# Designing a minibinder for a halobacterial Panacea domain

The target is an antitoxin SocA-like Panacea domain-containing protein from Halobacteria, and the sequence used here may be a single domain of it. The site is mostly helical and strongly acidic, combining a stretch rich in glutamates with a patch of aromatic rings, prolines and an aspartate.

Target sequence: MARIDEIDRRTDVVFILFYFAEQVRGVTKLQKLLFLIEQETEFFEEYEDDVAFEFAPYKMGPFSEAVYSELEFLLQLSAIESEPLDSPHLGDESQSDLGNKKFSITPKGEKIASELVGQLEPEYRDELENLVTEYNSMSLTELLQYVYSTYPDFAVESEIRDDVFSEAK

The starting minibinder, 85 residues long: SDEEKIARAREIVASLSEDESSPEELKAKAIYLISGFSLYGKNKEAFDILEPAAERIVGEAERKGLVTRWTEILGRRMERYRRKQ

A model of the two together, with the target as the first chain:
Amino acid sequence: MARIDEIDRRTDVVFILFYFAEQVRGVTKLQKLLFLIEQETEFFEEYEDDVAFEFAPYKMGPFSEAVYSELEFLLQLSAIESEPLDSPHLGDESQSDLGNKKFSITPKGEKIASELVGQLEPEYRDELENLVTEYNSMSLTELLQYVYSTYPDFAVESEIRDDVFSEAK
Amino acid sequence: SDEEKIARAREIVASLSEDESSPEELKAKAIYLISGFSLYGKNKEAFDILEPAAERIVGEAERKGLVTRWTEILGRRMERYRRKQ
Repeated sequence: MARIDEIDRRTDVVFILFYFAEQVRGVTKLQKLLFLIEQETEFFEEYEDDVAFEFAPYKMGPFSEAVYSELEFLLQLSAIESEPLDSPHLGDESQSDLGNKKFSITPKGEKIASELVGQLEPEYRDELENLVTEYNSMSLTELLQYVYSTYPDFAVESEIRDDVFSEAK
Repeated sequence: SDEEKIARAREIVASLSEDESSPEELKAKAIYLISGFSLYGKNKEAFDILEPAAERIVGEAERKGLVTRWTEILGRRMERYRRKQ
């Protein structure tokens, strides 16, 4: 049984994600990274009842409003910091001010996140590190192509599918 | 709606070939069923439609020695949704 009293909130997962990612370019990318943790890790199978974002199909694929709430909370704690993106991106699924930002973990955030990571069993820690570093290394377009191709029922309401697949086909 | 979830569960199962799977096909079938449980598995009728197909895919992987991350996640997700019924 999972140790619910140590990693027991969606916020904890976002901290762990930022620990391994260090920087995430855009809230849409953050949405997809958290979605992929839920689809592709045994970590999520172990902790599901405590940490689920309940993703559903929406305008740029799988989406959860809770991601915005957690992101704003980490910003409010100064656990992460934001900067404007310096290049075009595919858009924002929310009316939030966060849609055109990149987010980086701060030293405060690293301290908090490292303690959470230290509580993970080694196999979950390795799994999350590998997943986050692999997928965060993709461009947003590449990541959306993967998500839409691999999880088509989560992409059925996408308003940007043509744009995502239009490049150099 | 519940009716749409049931219909989508039926479409997922109908799209899965009943032929023996290559390793690539086994992964693709597992992923599609994982998505089905995630989106529709809280509905009892949709779960009842998805469950036999998931059992078949998990069982095929075990028989062939082709258990992967994906077929393990499928089995655990099916069990989680079974408990939620």

Every structure and outcome here comes from computational prediction, with nothing measured at the bench. Each round mutates the best design so far, called the parent, and is judged against it.

## Binder helices 2 and 4

Round 1 pairs Ser35Thr with Leu39Phe, and the variant ranks far below the parent. Both positions lie on helix 2, where Ser35 rests against the target's Phe154 and Leu39 nestles among target Pro57, Asp153 and Phe154. The variant cannot be placed confidently on the target, perhaps because larger side chains crowd this patch.

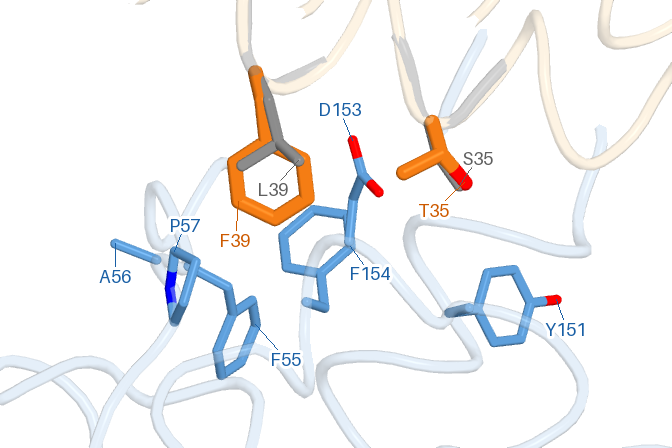
Ser35Thr and Leu39Phe are overlaid on the parent's pose, with old side chains in gray, new ones in orange and target residues, including Pro57, Asp153 and Phe154, in blue. Only one of the repeated predictions is pictured each time, with dashes for its possible hydrogen bonds; only those that persist from model to model count as bonds in the text.

Round 2 tries Arg69Tyr, which is predicted to be very damaging. From helix 4, the arginine forms a salt bridge with target Glu40. Tyrosine has no positive charge to offer, a plausible reason why no reliable complex emerges.

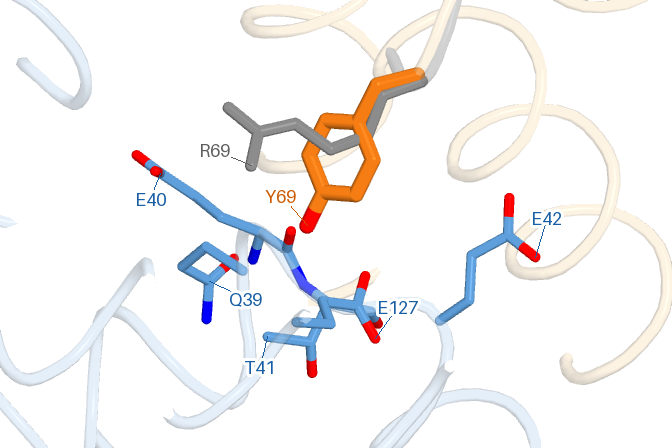
Arg69Tyr is overlaid on the parent's pose near target Gln39, Glu40 and Glu42.

In round 3, Ile73Ser and Arg77Asn make a much poorer predicted binder. On the parent's helix 4, Ile73 lies against target Glu40, Thr41 and Glu45. Binder Arg77 hydrogen-bonds to the target's Gln39 and Glu38 backbone, touches its Phe44 and pairs with its Glu45. The shorter, neutral replacements probably cannot sustain this network, and the binding mode becomes uncertain.

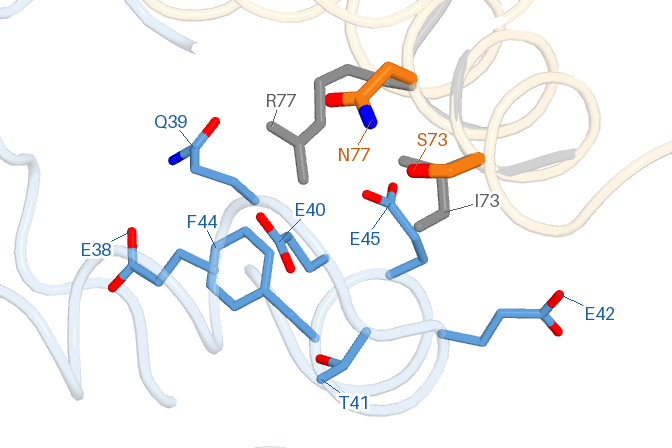
Ile73Ser and Arg77Asn are overlaid on the parent's pose beside target Glu38, Gln39, Glu40 and Glu45.

Round 4 combines Leu39Met and Arg76Lys, scoring far below the parent. Binder Arg76 forms salt bridges with target Glu42 and Glu46. Lysine keeps the charge but lacks arginine's broad, forked tip, while methionine trades leucine's branched shape for a flexible chain. Either could explain why the variant finds no convincing fit.

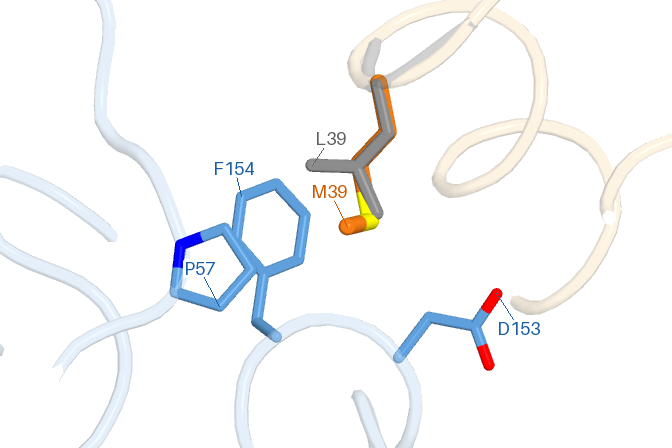
Leu39Met is overlaid on the parent's pose among target Pro57, Asp153 and Phe154.

Round 5 combines Ile34Ala and Trp70Phe, scoring far above the parent. On helix 2, Ile34 only grazes target Gln39, and alanine has no consistent partner. On helix 4, phenylalanine leans on target Glu40 as tryptophan does. Binder Ser38 and Arg77 also lose their packing against target Phe154 and Phe44, respectively.

These contacts do not explain the gain. Smaller side chains may let the helices settle better, though neither mutation can be credited alone. Both are carried forward in the new parent.

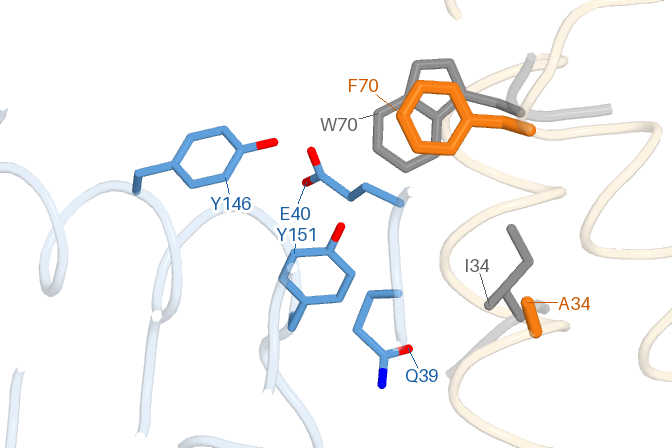
Ile34Ala and Trp70Phe appear with target Gln39, Glu40, Tyr146 and Tyr151.

Round 6 brings Leu39Tyr and Ile73Leu, which are predicted to impair binding severely. The parent's packing around target Phe154 and Thr41 gives way to an uncertain arrangement. Tyrosine may be too large for the first spot, and leucine may be shaped poorly for the second.

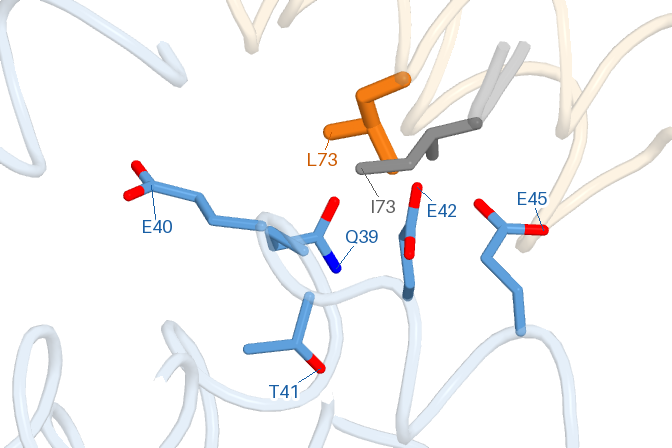
Ile73Leu is shown against target Glu40, Thr41 and Glu45.

## The target's aromatic patch and glutamate stretch

With Arg8Glu and Ile31Asp, round 7 ranks much lower than the parent. Arg8, on binder helix 1, forms a salt bridge with target Asp153, while Ile31 on helix 2 covers target Thr150 and Tyr151. The variant has no dependable placement. Glutamate likely repels the target's aspartate, and burying a new charge against its tyrosine would be costly.

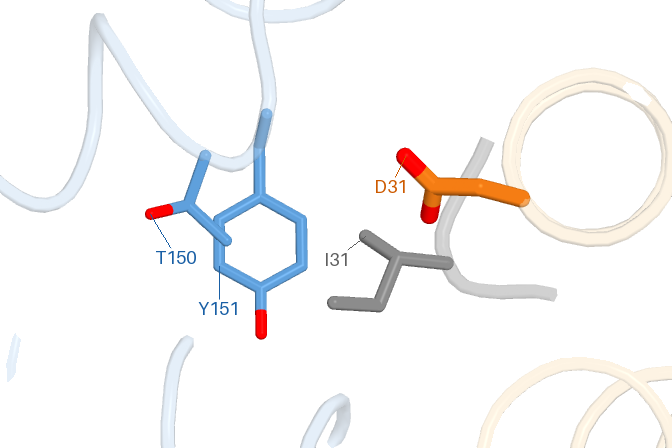
Ile31Asp is shown beside target Thr150 and Tyr151.

Round 8 introduces Ile73His and Arg77Thr, a pair predicted to be highly damaging. Histidine puts a polar ring where isoleucine meets target Thr41, and threonine has neither the length nor the charge for the salt bridge to target Glu45. Both may contribute, but the modelled complex is too uncertain to show how.

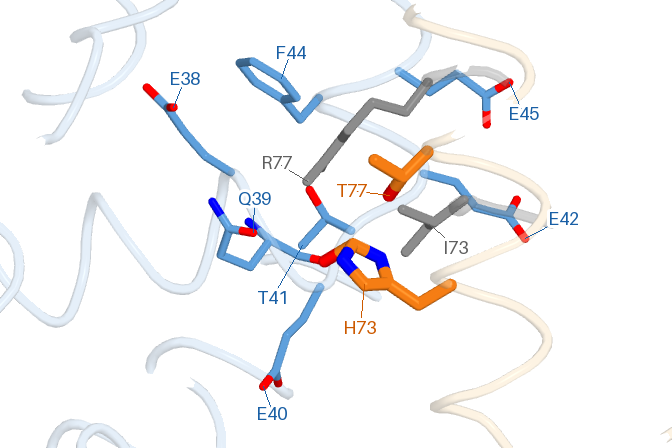
Ile73His and Arg77Thr appear with target Glu38, Gln39, Thr41 and Glu45.

Ser38Trp and Arg76Tyr, in round 9, give a far poorer predicted binder. Binder Ser38 only brushes target Gln39 and Phe154, but light contact need not mean room for tryptophan. Tyrosine, meanwhile, cannot replace the salt bridges to target Glu42 and Glu46. The prediction settles on no clear pose.

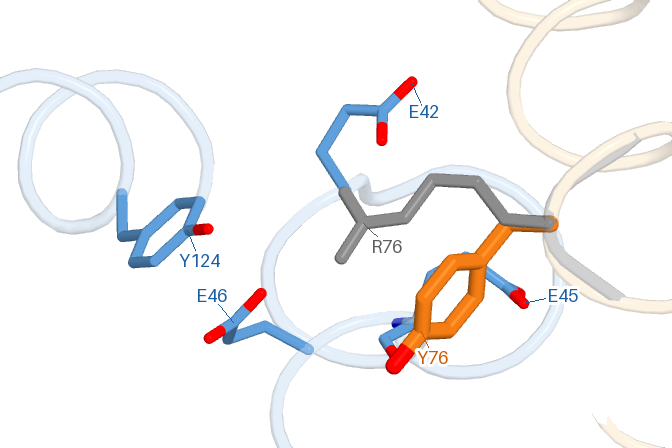
Arg76Tyr is overlaid on the parent's pose near target Glu42, Glu45, Glu46 and Tyr124.

Round 10 tests Glu72His with Arg77Gln and ranks far lower. On helix 4, Glu72 sits near the like charge of target Glu42, so histidine might ease some repulsion. However, glutamine gives up the salt bridge to target Glu45, which may outweigh any relief. No trustworthy complex is available to check this.

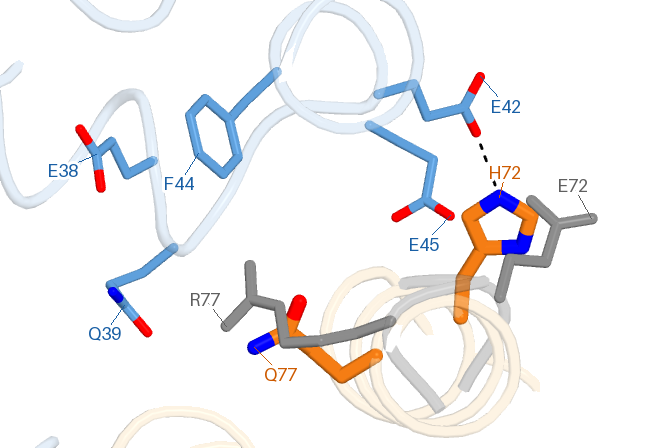
Glu72His and Arg77Gln are drawn with target Glu38, Gln39, Glu42 and Glu45.

In round 11, Leu39Trp is predicted to impair binding sharply. Leucine's fit against target Pro57, Asp153 and Phe154 is replaced by an unresolved interface. Tryptophan is also hydrophobic, so its size and flat shape are the likelier problem.

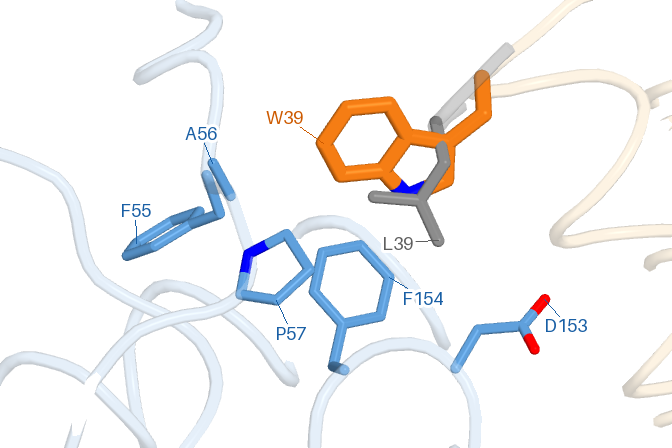
Leu39Trp is shown among target Pro57, Asp153 and Phe154.

Round 12 takes Ile73Leu alone, and it scores far below the parent. Leucine keeps the contacts with target Glu40, Thr41 and Glu45 and adds Glu42. Elsewhere, binder Tyr32 gains packing against target Pro152, while binder Arg76 loses it against target Glu45. These modest shifts do not account for so large a drop, although isoleucine's branch near the backbone may matter.

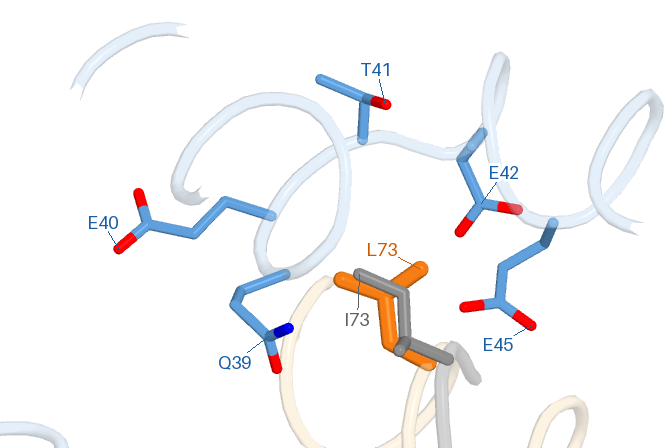
Ile73Leu appears beside target Glu40, Thr41, Glu42 and Glu45.

Round 13 isolates Leu39Phe, which makes a much poorer predicted binder. As in round 1, no credible pose remains, so this mutation suffices without Ser35Thr. Every variant with methionine or an aromatic ring here fares badly, suggesting that the surface around target Pro57 and Phe154 prefers leucine's particular shape.

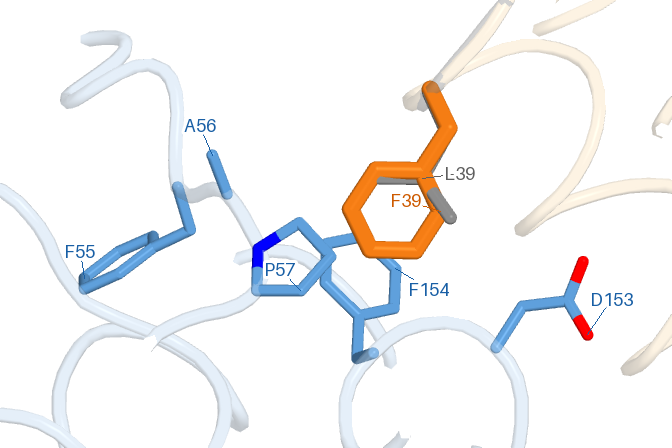
Leu39Phe is overlaid on the parent's pose near target Pro57, Asp153 and Phe154.

## Charged positions on binder helices 1 and 4

Round 14 tries Arg8Phe and ranks lower than the parent. The salt bridge to target Asp153 disappears, and phenylalanine makes no lasting contact, although binder Arg69 gains a hydrogen bond to the backbone of target Glu40. The drop is less severe than the earlier ones, suggesting that this bridge helps but is not required for the pose.

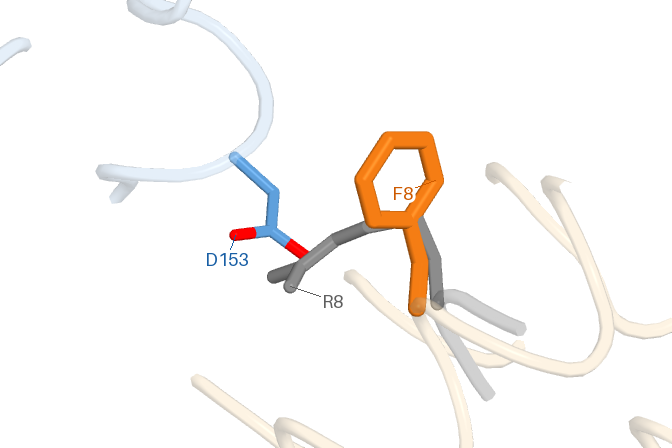
Arg8Phe is shown with target Asp153.

Arg77Asp, in round 15, is predicted to be strongly damaging. A long, positive side chain that engages target Glu38, Gln39 and Glu45 becomes a short, negative one. Lost hydrogen bonds and new repulsion probably explain why the binder can no longer be positioned reliably.

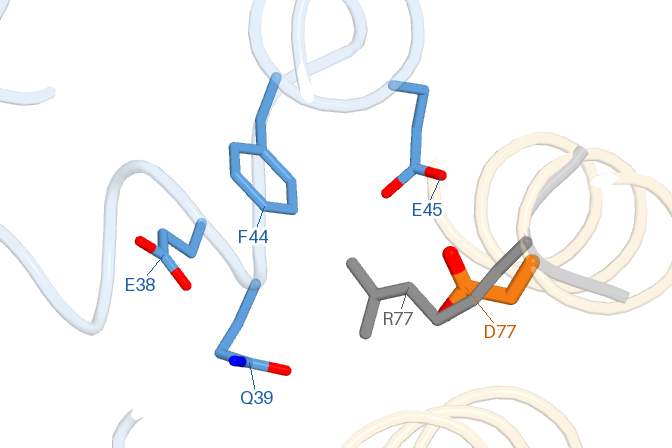
Arg77Asp is overlaid on the parent's pose beside target Glu38, Gln39, Phe44 and Glu45.

Glu72Arg, in round 16, is predicted to be strongly advantageous. Where glutamate faces the like charge of target Glu42, arginine lies against that residue and forms a salt bridge with it. Turning repulsion into attraction is the likely source of the gain.

Other contacts adjust too. Binder Arg69 exchanges its salt bridge with target Glu40 for a hydrogen bond to that residue's backbone and now touches target Glu42, while binder Tyr40 adds packing against target Asp153. The mutation is kept.

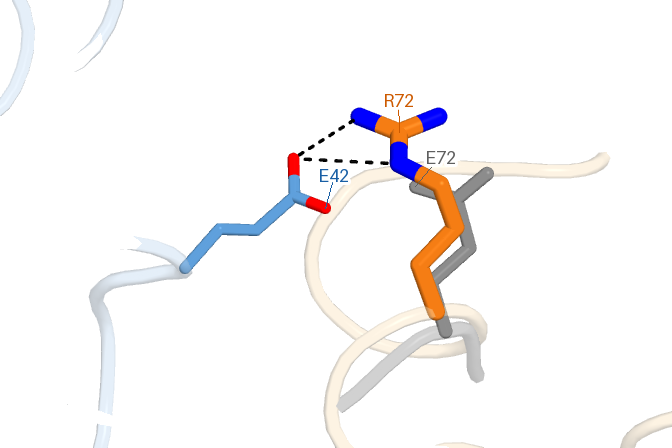
Glu72Arg is shown with target Glu42.

## The whole interface

The best design is the round 16 variant, carrying Ile34Ala, Trp70Phe and Glu72Arg. It ranks far above the starting design, and its interface is predicted with confidence.

Final sequence: SDEEKIARAREIVASLSEDESSPEELKAKAIYLASGFSLYGKNKEAFDILEPAAERIVGEAERKGLVTRFTRILGRRMERYRRKQ

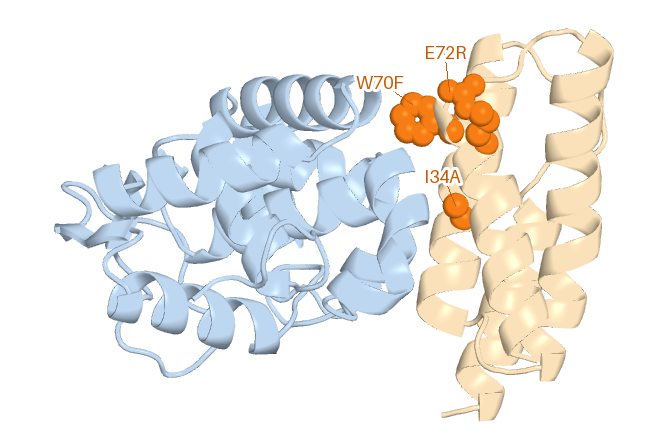
The final complex shows the target in pale blue and the binder in pale orange, with side chains that differ from the start as orange spheres.

Along the target's glutamates, the predictions favor a positively charged helix 4. Binder Arg72 and Arg76 pair with target Glu42, the latter also reaching Glu46, while binder Arg77, Arg80 and Lys84 cover target Glu45 and Glu48 between them. Single mutations support arginine at binder positions 69, 72 and 77, and at position 8 opposite target Asp153. Positions 80 and 84 are untested.

For packing, the predictions favor branched aliphatic side chains on the binder: Leu39 against target Pro57 and Phe154, Ile73 against target Thr41 and its neighbors and, on weaker evidence, Ile31 against target Tyr151. The binder's smaller Ala34 and Phe70 are favored as a pair, and its Tyr32 and Tyr40 supply modelled hydrogen bonds to target Asp153.

The predictions argue against acidic residues facing the target's carboxylates, aromatic rings at binder position 39 and the loss of interface arginines. They also caution against assuming that a conservative swap is safe, since even leucine at binder position 73 ranks far below isoleucine.